The binder, an antibody Fv, covered a largely helical surface of the ANTAR domain-containing protein from Amycolatopsis thailandensis, together with adjoining loops. This surface combined nonpolar side chains with several arginines.

Target sequence: MHRPDPSGLIEQAKGMIMLMCTCDAEQAFAALREVSRHTQVTLHDVADVIVASGTRTVLTTVDEDTARRIRREVRLRIFGAFEK

Starting design: VH: QVQLPESGPRLVKPSETLSLTCSVSGESVSNRDYAWTWIRQHPGKGLEWIGNINYSGSTYYSPSLKTRLTISIDTSKNQFYLRLNSATAADTAVYYCARVPSERSYLGYTPYGMDVWGQGTTVTVSS VL: DIVMTQSPLSLPVTPGEPASISCRSSQSSELLAPFPNIDWYLQKPGQSPQLLIYLMDDRASGVPDRFSGSGSGTYFTLKISRVEAEDVGVYYCMQISKGRRTFGQGTKVEIK

Predicted starting complex, target first:
């Protein structure tokens, strides 16, 4: 199985968020953008960290310190979040 | 500085209602940035989460207690409360209240940490 | 429901030495395994619990950098790089999942 192109990783991450958070695609994309803004990294890099973590792979385009920052914001804003 | 003293009867008879008050100072219980929590610690044992209440009055209860449990808030007194009906000896514990910061994000509300704790109050359920 | 299992339950230490406490979640759901939300608390003798670590690896305000948290999946670790006498007490991990909170049974750290 080849690695998805950059837009494919974003769609995979959206799919994970939609399933795990019970939200629609627009909400999942907005959540990715929120993390990208707070971490000052690209949507692709955020998606890469999410997909790599979910598939238990070590492949990521960012260094470990940046990946740790991304994982923190993902915990805080995506997978830690529940009803308002 | 935020303080959360617990108060209430130290002795409760079996089958009666265990009722506690957490009096909050230094922070408003209606602040959207926080939730409010009850935790207990049985003699010689570890910590057990009881439940949370947030600024909107929404509650989340431990499944093992929820049929007997009510947590409520009074914004005019800046207090929140624990009521546990039909007390038994198994409810004997030190009871703590605590504050939980929360982050509002696009997908919802994320509580994180219990950053301020009360001093705890011992409640004994005994004849 | 989740069960959090700590190891060891008792940890005698000598000041200046490192210490490590582990915590394992019984949560079998693959949905939450990539991004678990873990806190660590310390209850010093005669005191209320205090927050050490939240969101897996963030230190709470005023917590020295000798404390660190890490982990993934269902296995989590609190490390103390150089134990000091003031670090004695009972350490608890806690997992937050969908608003529910589950503590481990505690690890008693004491000077040997």

All structures and changes in binding described here were computed, and none was measured. The prefixes H: and L: mark the binder's heavy and light chains, and unprefixed residues belong to the target. Numbering is sequential along each chain and follows no antibody scheme.

## Variant 1

Replacing H:Ser105 with Leu in CDR-H3 made predicted binding much weaker. The serine had rested against Arg77 and hydrogen-bonded to its backbone. Leucine is bulkier and lacks the hydroxyl, which may explain the loss, but the variant could not be placed reliably on the target.

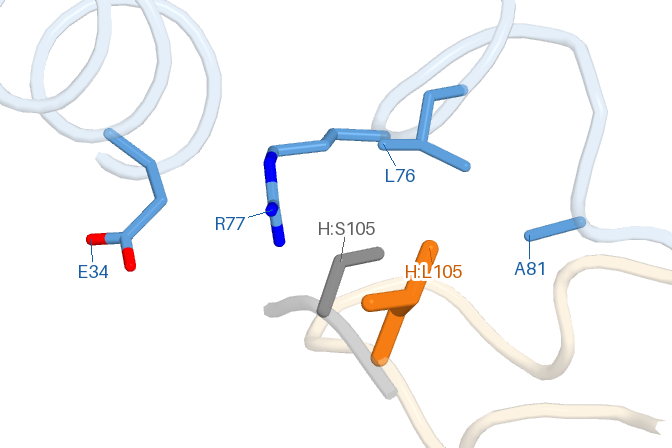
H:Ser105 to Leu near Glu34, Leu76 and Arg77, with the old side chain in gray, the new one in orange and target residues in blue. Throughout, dashed lines are the polar contacts of just the one model drawn; the text counts only contacts that most of the models share.

## Variant 2

L:Asp57 to Ile, in CDR-L2, ranked lower than the running best, still the starting design. The aspartate had lain against Arg68, forming a salt bridge and a backbone hydrogen bond, whereas isoleucine made no persistent target contact. A nonpolar side chain probably served poorly opposite this positive charge.

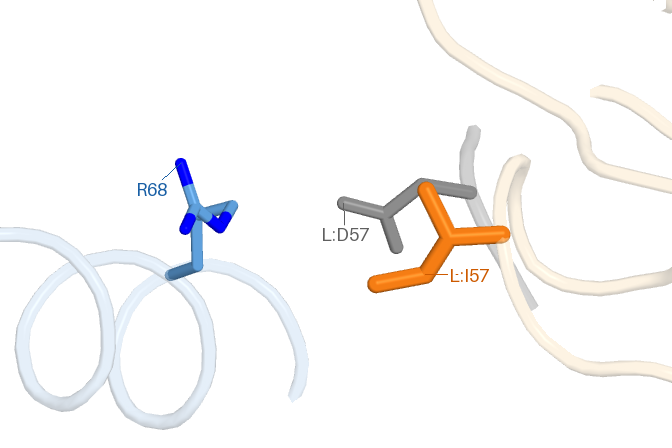
L:Asp57 to Ile beside Arg68.

## Variant 3

L:Pro36 to Ala, in CDR-L1, was predicted to be beneficial and became the running best. Both residues hydrogen-bonded to Arg75 through their backbone, so the differences lay elsewhere. L:Pro34 gained a backbone hydrogen bond to Arg75 and L:Leu32 reached Phe79, although L:Phe35 lost contact with Arg75. Removing the rigid proline ring may have let the loop settle more favorably.

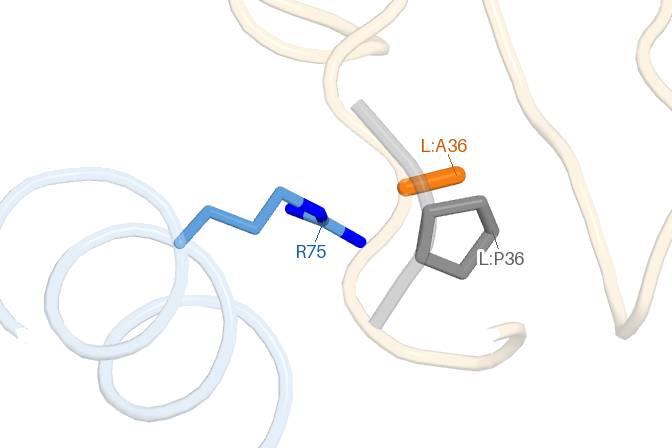
L:Pro36 to Ala beside Arg75.

## Variant 4

H:Tyr60 to Arg in CDR-H2, combined with H:Pro111 to Leu in CDR-H3, gave stronger predicted binding, and both were carried forward. Both original residues had touched Phe82. Leucine kept that contact, offering a flexible nonpolar surface to the ring, while arginine only grazed Phe82 and Glu83. Neither replacement was tested alone, so the gain belonged to the pair.

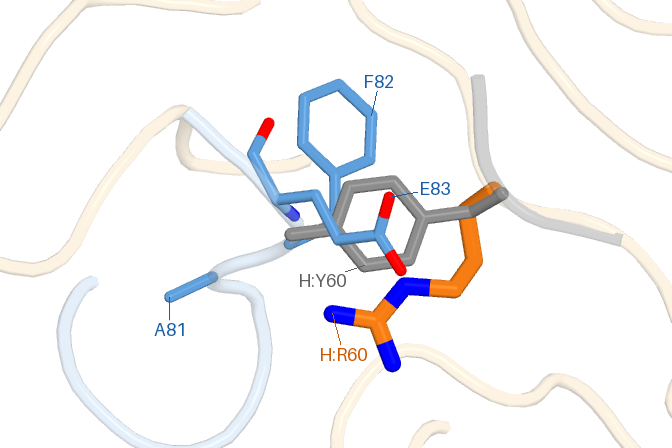
H:Tyr60 to Arg near Ala81, Phe82 and Glu83, with the old binder superposed on the new pose.

## Variant 5

With L:Ser97 to Arg in CDR-L3, the design ranked higher and became the running best. Serine had only brushed Phe79. Arginine lay against that ring and hydrogen-bonded to the Leu19 backbone, while L:Ala36 also reached Phe79 and L:Phe35 left it. Fuller contact around Phe79 may have accounted for the gain.

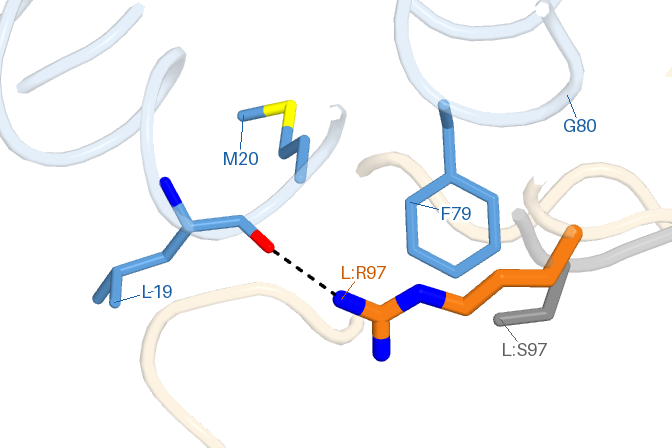
L:Ser97 to Arg among Leu19, Met20, Phe79 and Gly80.

## Variant 6

H:Tyr112 to Phe, in CDR-H3, was predicted to be strongly deleterious. Either ring rested on Leu76, and the target contacts did not explain so large a loss. The missing hydroxyl may have helped to organize the binder's own loops.

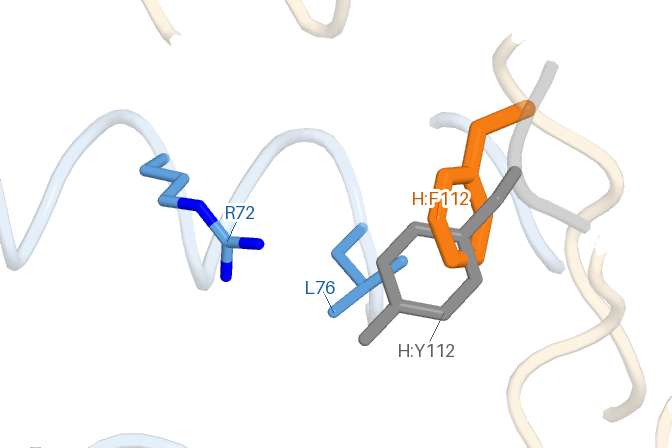
H:Tyr112 to Phe near Arg72 and Leu76.

## Variant 7

L:Lys98 to His, in CDR-L3, ranked far below the running best. Lysine had hydrogen-bonded to Thr22 and, backbone to backbone, to Phe79. Histidine lost both bonds and touched Phe82 instead. Its shorter, mostly neutral side chain probably could not reach Thr22 while leaving the loop in register.

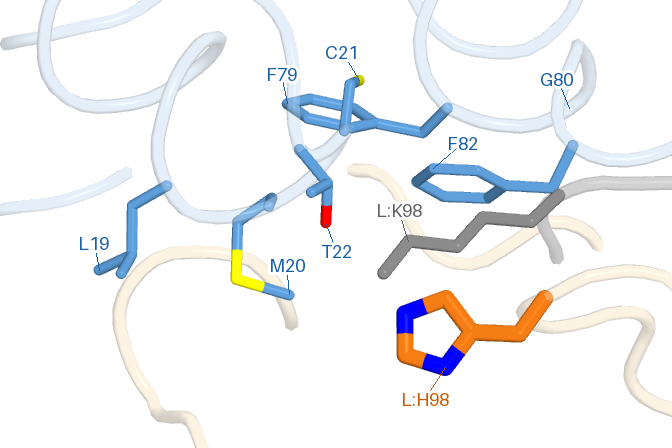
L:Lys98 to His near Thr22, Phe79 and Phe82.

## Variant 8

After L:Phe35 to Tyr in CDR-L1, predicted binding was much weaker. Phenylalanine had occupied a largely nonpolar pocket lined by Met16, Met20, Ile50, Ser53, Arg71 and Val74. Tyrosine gained a hydrogen bond to Ser53 and contact with Phe79, but lost Met16 and Ile50, and nearby L:Leu32 lost Met16 and Leu19. Accommodating the hydroxyl apparently shifted the ring and its loop, at a cost the new bond did not repay.

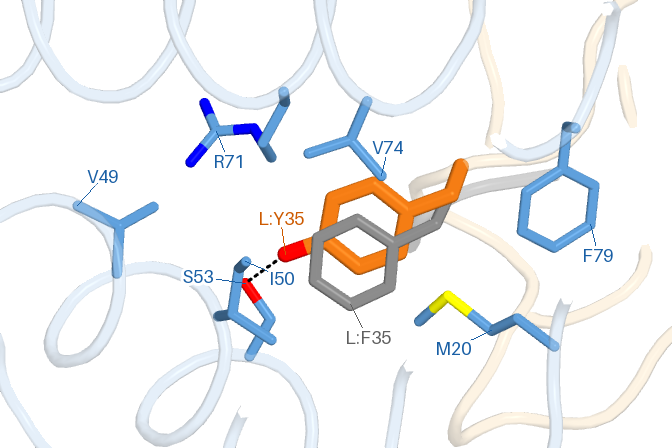
L:Phe35 to Tyr among Met20, Ile50, Ser53, Arg71, Val74 and Phe79.

## Variant 9

L:Phe35 to Gln, together with L:Gly99 to Tyr in CDR-L3, ranked much lower. The polar glutamine gave up the pocket and touched only Phe79. Tyrosine met Phe82 but lost the backbone hydrogen bond that glycine had made with Gly80, perhaps because so close an approach left little room for a side chain. Either replacement could have caused the loss.

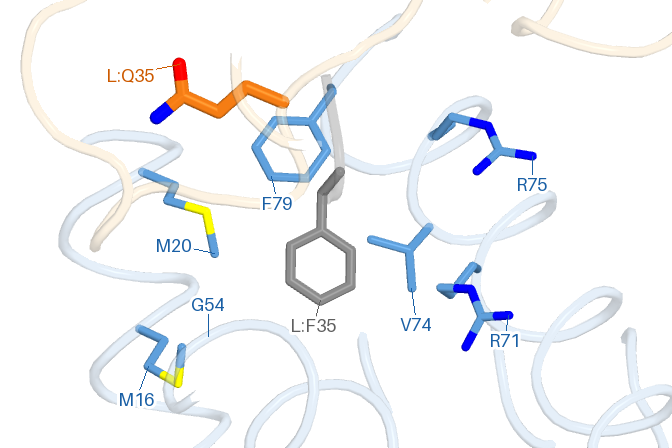
L:Phe35 to Gln near Met16, Met20, Val74 and Phe79.

## Variant 10

L:Leu32 to Met, in CDR-L1, weakened predicted binding. Leucine had covered Met16, Leu19 and Met20, and methionine kept all but Met16. The branched side chain seemed to fit this nonpolar patch better than a linear, more flexible one.

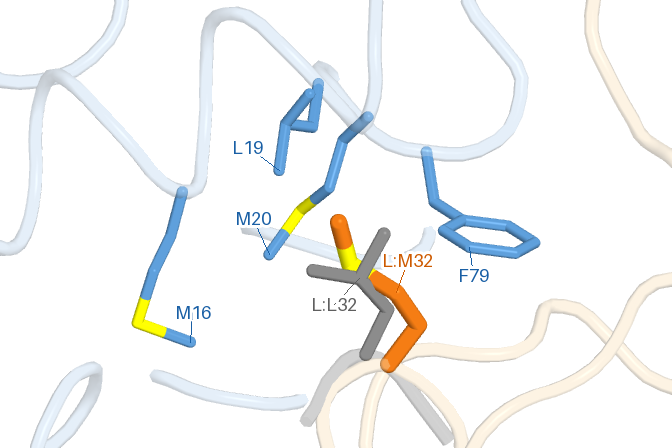
L:Leu32 to Met near Met16, Leu19 and Met20.

## Variant 11

L:Lys98 to Arg was predicted to be neutral and was not adopted. Arginine preserved the hydrogen bonds to Thr22 and the Phe79 backbone. Together with the histidine result, this suggested that the position suited a long, positively charged hydrogen-bond donor.

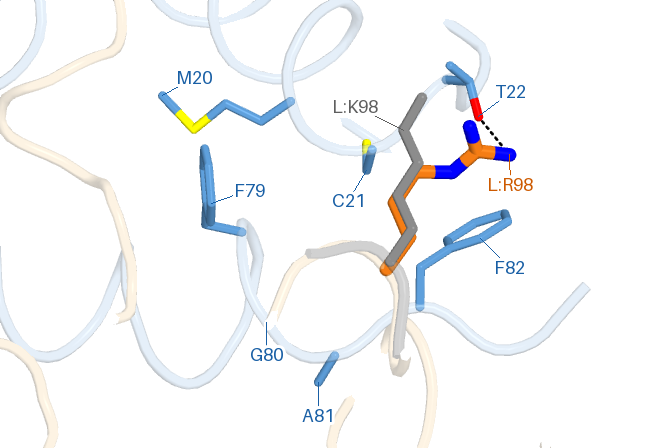
L:Lys98 to Arg near Thr22 and Phe79.

## Variant 12

The CDR-L1 pair L:Phe35 to Ile and L:Ala36 to Met ranked lower. Isoleucine retained Ser53, Arg71 and Val74 and added Phe79, but no longer reached Met16, Met20 or Ile50. Methionine kept alanine's contact with Phe79 and made a backbone hydrogen bond to Arg75, while L:Glu30 lost its salt bridge to Arg56. An underfilled pocket was a plausible cause, though the two effects could not be separated.

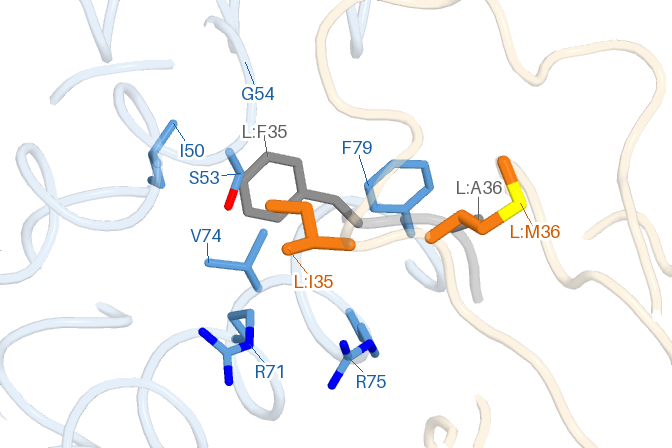
L:Phe35 to Ile and L:Ala36 to Met near Ile50, Val74, Arg75 and Phe79.

## Variant 13

L:Asp58 to Asn, in CDR-L2, was predicted to be highly deleterious. Aspartate had formed salt bridges with Arg68 and Arg72. Asparagine still touched and hydrogen-bonded to Arg72, but could make neither ion pair. Because the two side chains are nearly identical in shape, the result pointed to the negative charge.

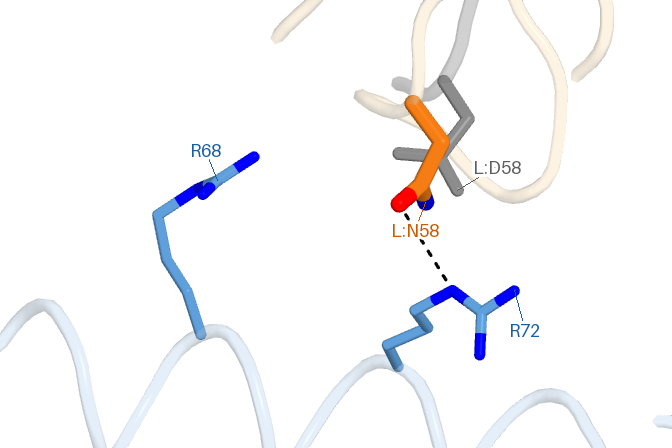
L:Asp58 to Asn beside Arg68 and Arg72.

## Variant 14

L:Arg97 to Asp left predicted binding essentially unchanged, and the running best kept arginine. Aspartate lost the hydrogen bond to Leu19 but stayed against Phe79, while L:Lys98 gained a bond to the Met20 backbone. Tolerance of the charge reversal suggested that arginine's earlier advantage over serine owed more to the Phe79 contact than to charge.

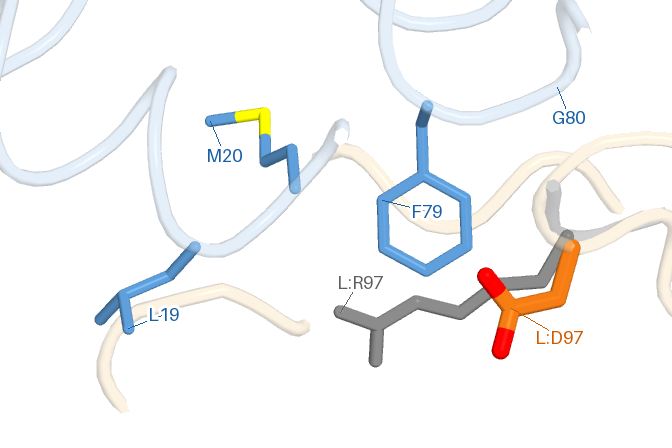
L:Arg97 to Asp near Leu19, Met20 and Phe79.

## Variant 15

H:Tyr112 to Leu ranked below the running best. Leucine made only marginal contact with Leu76, where the tyrosine ring had rested, and H:Ser105 exchanged its hydrogen bond to Glu34 for one to the Arg77 backbone. Lost packing may have contributed, but the contacts did not explain why leucine cost less than phenylalanine had.

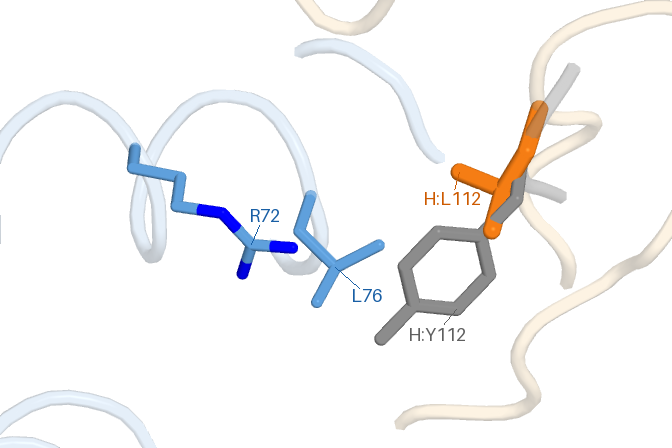
H:Tyr112 to Leu near Arg72 and Leu76.

## Variant 16

Combining H:Arg60 to Leu with L:Phe35 to Val gave far weaker predicted binding. In the running best H:Arg60 lay against Phe82, and leucine did the same. The small valine retained only Arg71 and Val74 from the pocket. This made L:Val35 the likelier cause, although it was not tested alone.

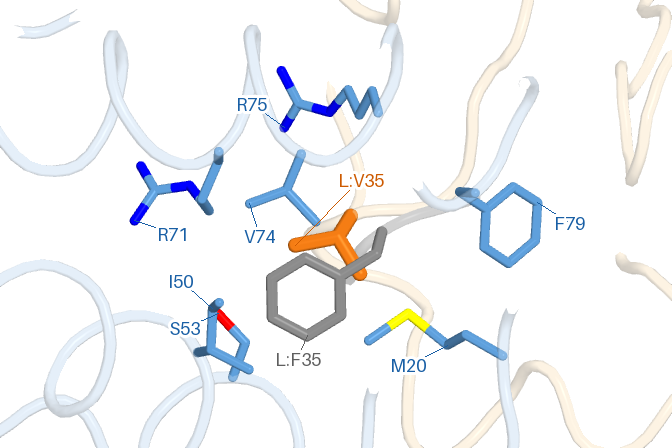
L:Phe35 to Val near Met20, Ile50, Arg71 and Val74.

## Variant 17

H:Arg60 to Met with H:Tyr112 to Val was predicted to be strongly deleterious. Methionine maintained the Phe82 contact, whereas the short valine scarcely reached Leu76. The loss was consistent with the other replacements of H:Tyr112, but a contribution from H:Met60 could not be excluded.

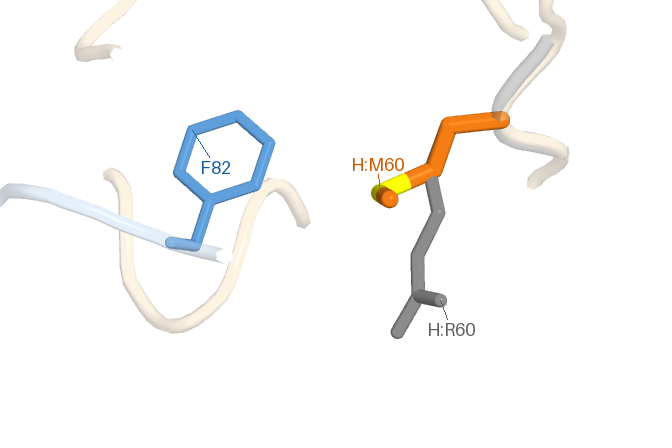
H:Arg60 to Met beside Phe82, with the old binder superposed on the new pose.

## Variant 18

H:Tyr106 to Thr in CDR-H3, paired with L:Phe35 to Gln, ranked far lower. Threonine kept tyrosine's Ala30 contact and backbone hydrogen bond to Glu34, traded Gln27 for Ala31, and added a side-chain bond to Glu34. Glutamine touched only Arg71 and Phe79. The vacated pocket probably outweighed any polar gain, though the effect of threonine alone remained unknown.

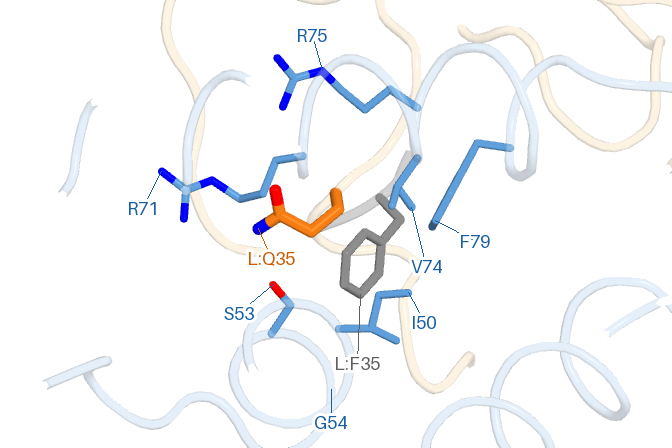
L:Phe35 to Gln near Ile50, Arg71, Val74 and Phe79.

## Final design and target preferences

The best design overall was variant 5, which carried L:Pro36 to Ala, H:Tyr60 to Arg, H:Pro111 to Leu and L:Ser97 to Arg. It ranked far higher than the starting design, and its interface was predicted with confidence.

Final design: VH: QVQLPESGPRLVKPSETLSLTCSVSGESVSNRDYAWTWIRQHPGKGLEWIGNINYSGSTRYSPSLKTRLTISIDTSKNQFYLRLNSATAADTAVYYCARVPSERSYLGYTLYGMDVWGQGTTVTVSS VL: DIVMTQSPLSLPVTPGEPASISCRSSQSSELLAPFANIDWYLQKPGQSPQLLIYLMDDRASGVPDRFSGSGSGTYFTLKISRVEAEDVGVYYCMQIRKGRRTFGQGTKVEIK

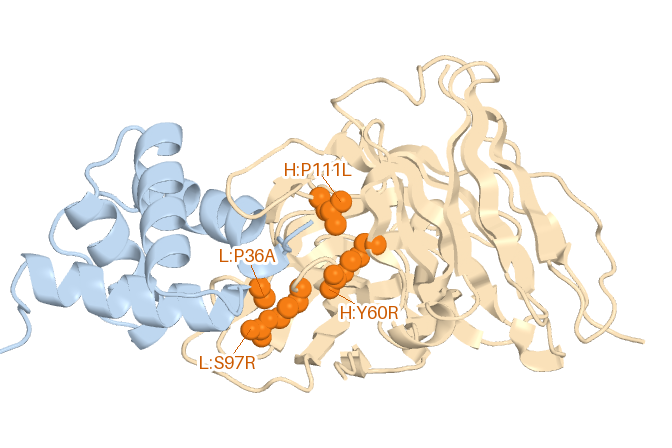
The final complex, with the target in pale blue, the binder in pale orange and side chains that differ from the start as orange spheres.

The predictions favored nonpolar side chains of closely matched shape on the patch around Met16 and Met20, with L:Phe35 filling the pocket and L:Leu32 beside it. Opposite Arg68 and Arg72 they favored the carboxylates of L:Asp57 and L:Asp58. They also favored a long, basic donor at L:98 for Thr22, tyrosine at H:112 against Leu76, and the small, polar H:Ser105 near Glu34 and Arg77. Alanine was preferred to proline at L:36, and either charge served at L:97 against Phe79. H:Arg60 and H:Leu111, flanking Phe82, were supported only as a pair.

The predictions argued against neutralizing the acidic pair, adding bulk at H:105, placing histidine at L:98 or replacing H:Tyr112. Every variant that altered L:Phe35 also ranked lower. Even seemingly conservative changes, such as adding or removing a ring hydroxyl, carried large predicted costs on this surface.